Designing a minibinder against a VapB-type antitoxin

The target was a VapB-type antitoxin from Moraxellaceae. Its binding site was a helical stretch and the adjoining loop, where hydrophobic side chains lay among charged ones.

Target sequence: MAKVYKIRDDEVDSIKEALMKFVIEKKVLMKESDVIHALIKYHLKNLKAEEVIKYREEVLDKID

Starting binder, 94 residues: SKSEKEAEENIEILEEALEIIKLFVKFGGKLPKTIEDLIKMGTAFNETFAEAKSALKGTNFSKKEKKIIRNELVNLKSKFEKEYAKLKEKLESQ

Here is the predicted structure of the unmutated complex.
Amino acid sequence: MAKVYKIRDDEVDSIKEALMKFVIEKKVLMKESDVIHALIKYHLKNLKAEEVIKYREEVLDKID
Amino acid sequence: SKSEKEAEENIEILEEALEIIKLFVKFGGKLPKTIEDLIKMGTAFNETFAEAKSALKGTNFSKKEKKIIRNELVNLKSKFEKEYAKLKEKLESQ
């Protein structure tokens, strides 16, 4: 069953910029969601726990 | 049906192409740093625009609905061309 996540406005803007760059480069139609799915499929394996904690502290103002 | 499936596929293509066209119109001006990059963006826009027009022909929308969408596409293209010309002049002056 699919799960829905909320993405911050500034992160959506980054996805839109990437989408435009990729369409310019490859001249292939794609959706914003395709960019997200590709990040998960190809790059999530390289994400480190320290980076998630850093994001929580710097972006979400959490104390870990 | 085969004909209905093809029409649905074209609606999806049209929606994707329209979203990309709108992004180029609204945010594309921030991307190119050189005339070469601007030309690449213009080429990508023109190809996306052509795909939108082709997909629209393959939909089962009414003639009235298709005319409305064509007018939107023409307006988006006009807006993009105006921004393209402004950016070209700016980049050439650097």

All structures and binding outcomes described here were computed predictions, and none was measured in an experiment.

At the start, binder helix 1 laid I20, L23, F24, F27 and L31 against the patch around target M20, V23 and I24, while binder helix 2 met target I24, K27 and L29. Each variant was compared with the parent sequence, the best design up to that point. Residues belong to the binder unless marked as the target's.

1. One would expect the E12K/L31F variant to bind more weakly than the parent sequence. Reversing the charge at position 12 removed a salt bridge to target K31, and F31 kept target E17 and M20 but lost target K21. Either loss may have mattered, and a new contact between E16 and target L29 did not compensate.

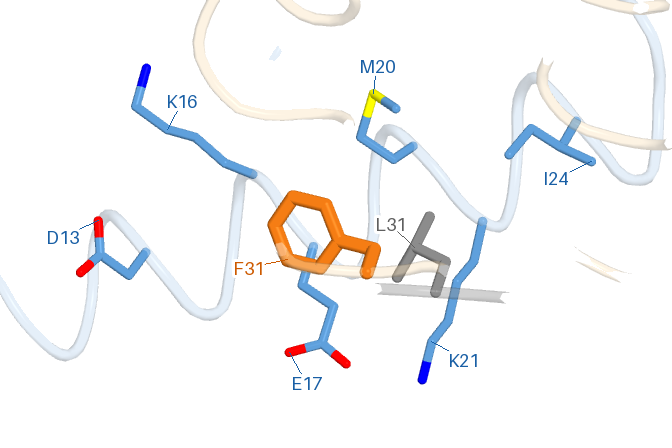
L31F beside target E17, M20 and K21, with the old side chain gray, the new one orange and target residues blue. The close-ups each come from a single predicted structure, whose polar contacts are dashed; the description keeps to bonds found in a majority of the models.

2. With K63D, affinity was predicted to stay about level. This helix 3 position made no lasting contact with the target as either lysine or aspartate, which probably explained the tolerance. The parent sequence was kept.

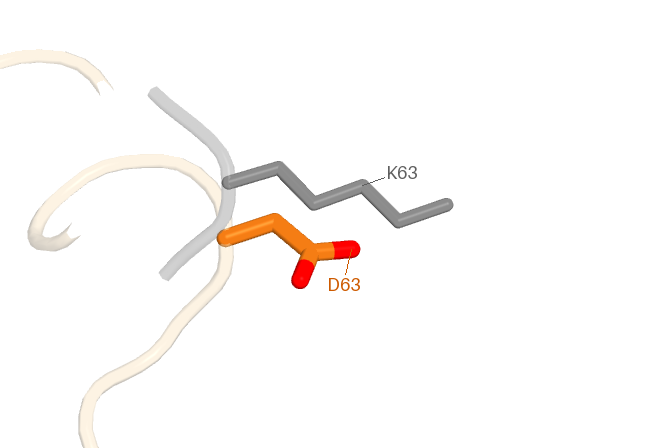
K63D, with no target residue near enough to draw.

3. Variant I20Y/L23F/F27Y gave a predicted loss in affinity. In the parent sequence, I20 rested on target V23 and L29, L23 on target K16, L19 and M20, and F27 on target M20. With all three enlarged, the binder could not be placed reliably. Crowding was plausible, but no single change could be blamed.

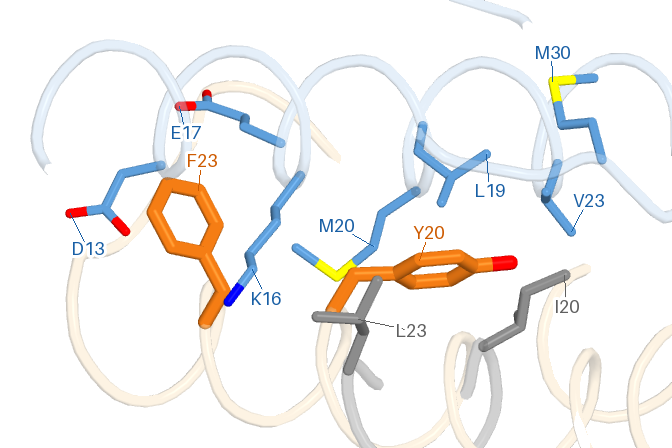
I20Y and L23F laid onto the earlier pose, near target K16, L19, M20 and V23.

4. The F24K variant was expected to bind far more weakly. F24 had covered target M20, V23 and I24 at the center of the hydrophobic patch, and with lysine no dependable binding arrangement emerged. Trading a broad nonpolar ring for a charge that is costly to bury was the likely cause.

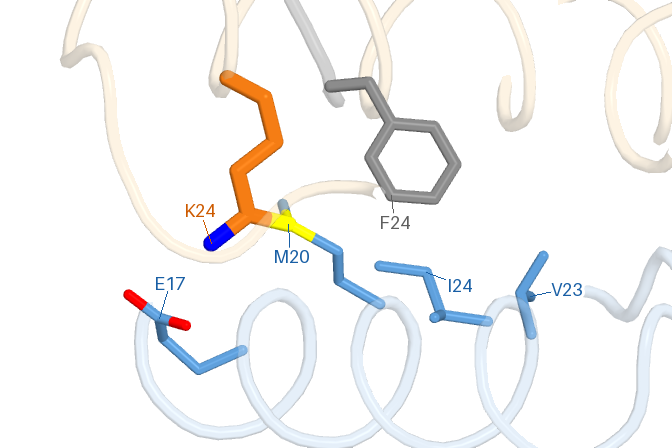
F24K with target M20, V23 and I24.

5. With F27Y/E51I, modelled affinity stayed roughly put. Y27 kept target M20 and also reached target K16, whereas I51 on helix 2 only grazed target L29, against which the glutamate had rested. The changes may have been individually neutral or may have cancelled, and neither was carried forward.

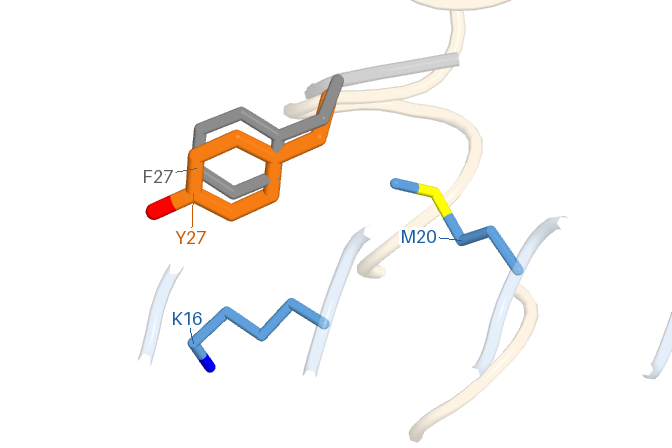
F27Y next to target K16 and M20.

6. Variant F27I brought a large loss in predicted affinity. The phenylalanine had lain against target M20, and without it the binder's position became uncertain. Isoleucine is also hydrophobic but is shorter and branched, so this position seemed to need the reach or flat face of a ring.

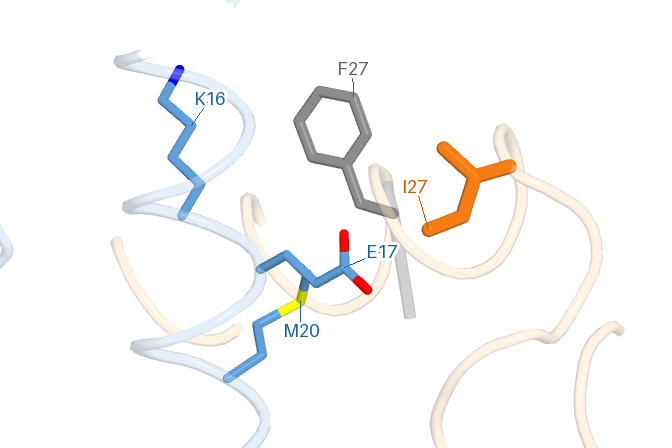
F27I superimposed on the earlier pose, with target K16, E17 and M20.

7. One would expect the E19N variant to bind more tightly. E19, on helix 1, had made no persistent contact, while asparagine lightly brushed target L19 and E32. Removing a negative charge near target E32 may have relieved repulsion while keeping the position polar. This variant became the parent sequence.

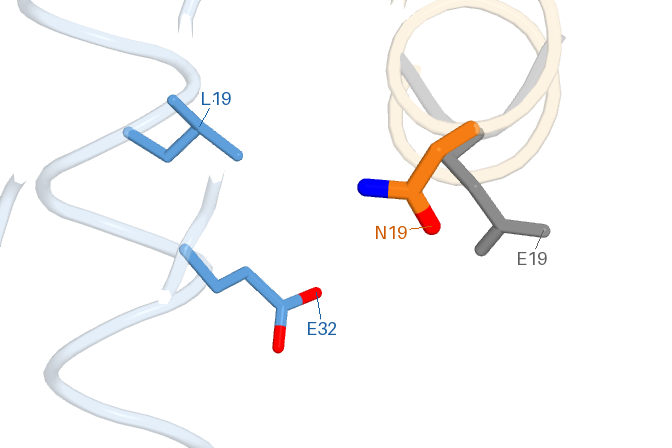
E19N with target L19 and E32.

8. With N75S, predicted affinity hardly moved. Neither polar side chain engaged the target from this helix 3 position, and the change was not retained.

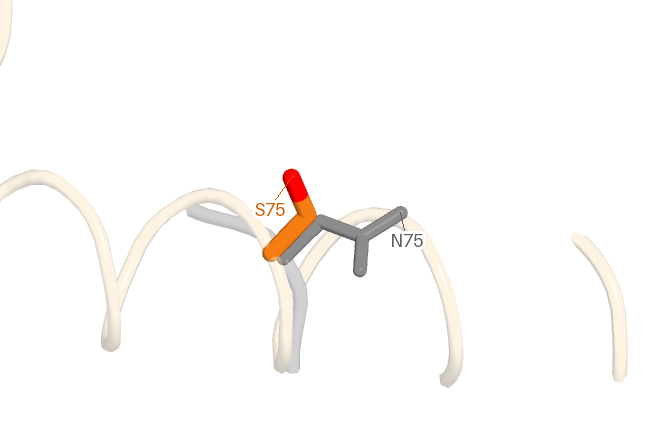
N75S, with no target residue within drawing distance.

9. Variant E16G/F24Y/M41Y showed a computed loss in affinity. Glycine gave up the contact with target K31, Y24 held only target M20, and Y41 spread from target I24 onto target M20 and V23. The binder shifted: E9 formed a salt bridge with target K31 and I13 met target L29 and K31, but I20 left target V23 and L29, and L23 left target K16. The new contacts apparently did not replace the original packing.

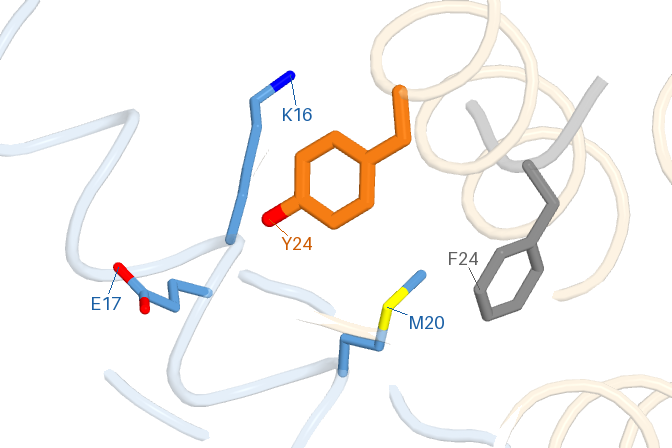
F24Y near target K16, E17 and M20, with the old binder laid onto the new pose.

10. The I20N variant was expected to bind far more weakly than the parent sequence. Isoleucine had bridged target V23 and L29, and with asparagine no trustworthy placement was found. A polar amide presumably made a poor partner for those two aliphatic side chains.

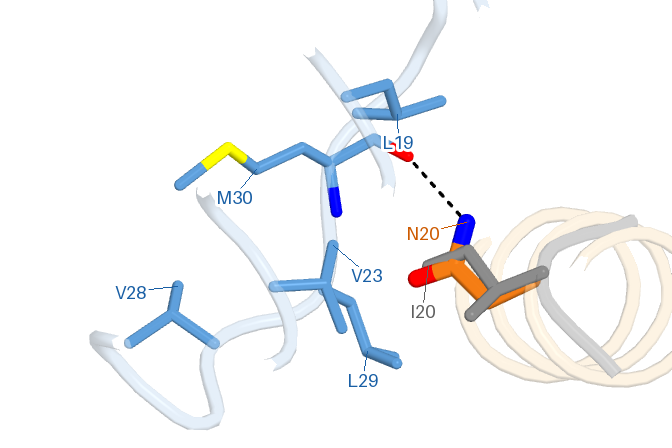
I20N among target V23, L29 and M30.

11. With F27Y/L56I, predicted affinity fell sharply. F27 had touched target M20, L56 on helix 2 had no regular target partner, and the variant's binding arrangement was uncertain. Since F27Y had been tolerated in variant 5, L56I may have disturbed the binder's own fold, although the contacts could not establish this.

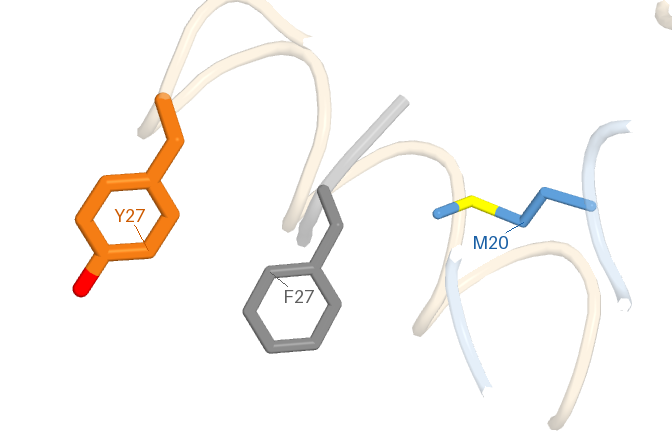
F27Y overlaid on the earlier pose, beside target M20.

12. Variant L31F/M41F gave a modelled loss in affinity. F31 kept target E17 and M20 and added target K21, which L31 no longer reached in this parent sequence. F41 met target I24 as methionine had. The contacts did not explain the loss, though rigid rings may have fitted less comfortably.

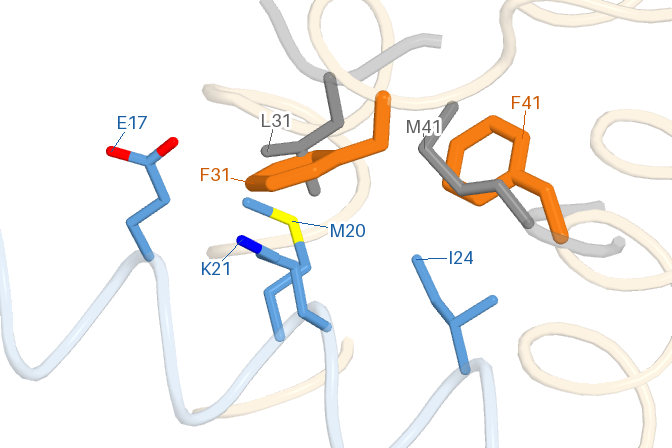
L31F and M41F with target E17, M20, K21 and I24.

13. One would expect the E16T/E51Q variant to bind more tightly. Position 16 moved from target K31 to target L29 and M30, while Q51 preserved the contact with target L29. Both changes removed negative charge beside a hydrophobic part of the loop, which may have suited it, but their contributions were not separated. Both entered the parent sequence.

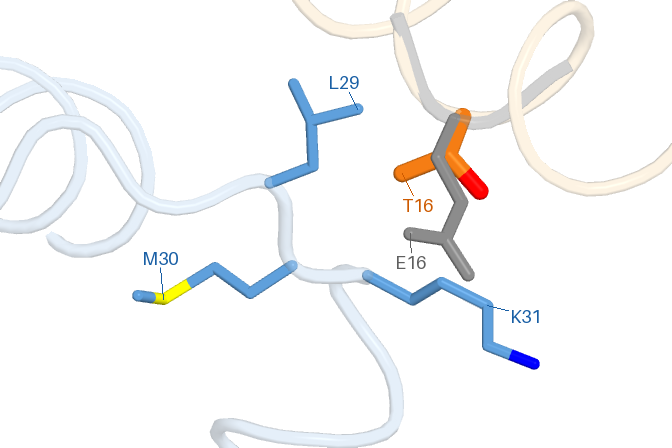
E16T alongside target L29, M30 and K31.

14. With I20N in the new parent sequence, predicted affinity dropped steeply. Asparagine formed a hydrogen bond to the backbone of target M30, and F27 gained target K16. These gains seemed a poor exchange for isoleucine's nonpolar contact with target V23 and L29.

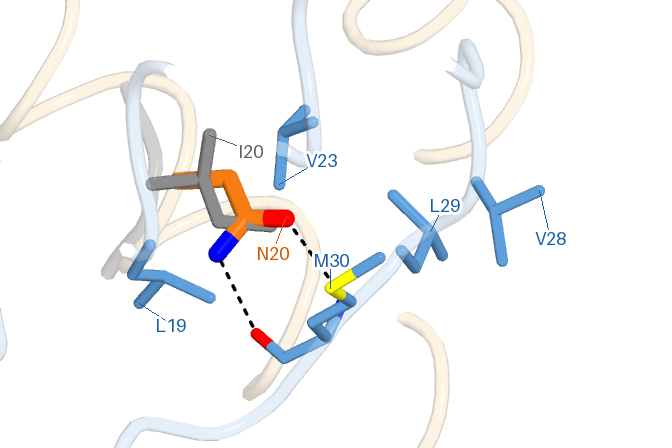
I20N with target L19, V23, L29 and M30.

15. Variant S1H/F27Y/E47Y produced a predicted gain in affinity. On helix 2, Y47 lay against target K27 as glutamate had and added a hydrogen bond to its backbone, while A44 gained target V23. Y27 stayed on target M20, and position 1 remained out of contact. E47Y was thus a plausible contributor, though never tested alone. All three changes were carried forward.

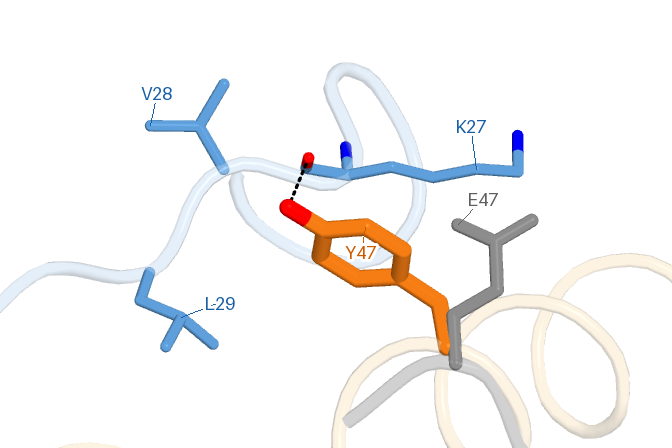
E47Y beside target K27, V28 and L29.

16. The I13F/M41S variant was expected to bind more weakly. On helix 1, F13 settled against target L29, which isoleucine had only skimmed, but the small, polar S41 scarcely reached target I24. A17, T43 and A44 also lost their respective contacts with target L29, K27 and V23. Either change could have loosened the surrounding packing.

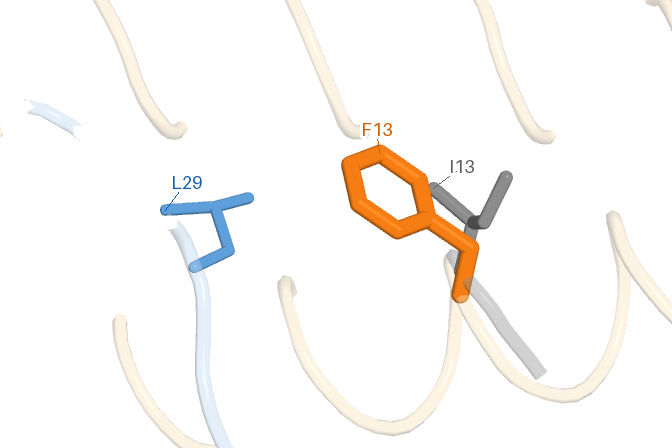
I13F next to target L29.

17. With I20N in this parent sequence, affinity was predicted to decrease. Asparagine again traded target V23 and L29 for a hydrogen bond to the backbone of target M30. Y27 left target M20 to touch target K16 and hydrogen-bond to target D13. Y47 gained target V28 but lost its backbone hydrogen bond, and A44 lost target V23. New polar contacts again appeared unable to replace hydrophobic ones.

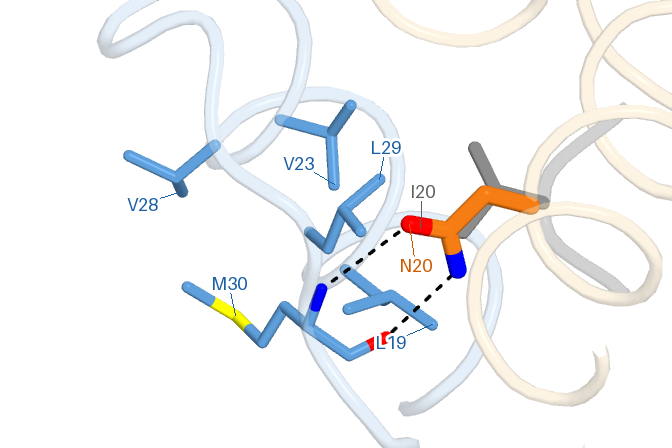
I20N near target V23, V28, L29 and M30.

The best design was variant 15, which carried S1H/E16T/E19N/F27Y/E47Y/E51Q. It was predicted to bind far better than the starting binder, and its interface was modelled with confidence.

Final sequence: HKSEKEAEENIEILETALNIIKLFVKYGGKLPKTIEDLIKMGTAFNYTFAQAKSALKGTNFSKKEKKIIRNELVNLKSKFEKEYAKLKEKLESQ

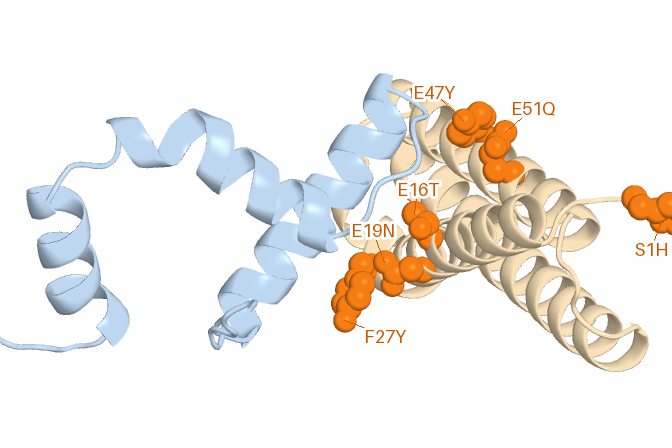
The whole final complex, with the target pale blue, the binder pale orange and side chains that differ from the start as orange spheres.

The predictions favored a hydrophobic center on helix 1: aliphatic I20 against target V23 and L29, aromatic F24 across target M20, V23 and I24, and phenylalanine or tyrosine at position 27 against target M20. L23, L31 and M41 surrounded this center, and variants replacing them fared worse, although always with other changes present.

At the rim, the predictions favored uncharged polar side chains: T16 and Q51 by target L29, N19 hydrogen-bonded to target E32 in the final model, and Y47 reaching the backbone of target K27. Of these, only N19 was tested alone. Acidic E12 kept its salt bridge with target K31. The clearest things to avoid were a polar or charged residue in the center, as in I20N and F24K, and removal of the ring at position 27. Adding several bulky rings around the center was also disfavored.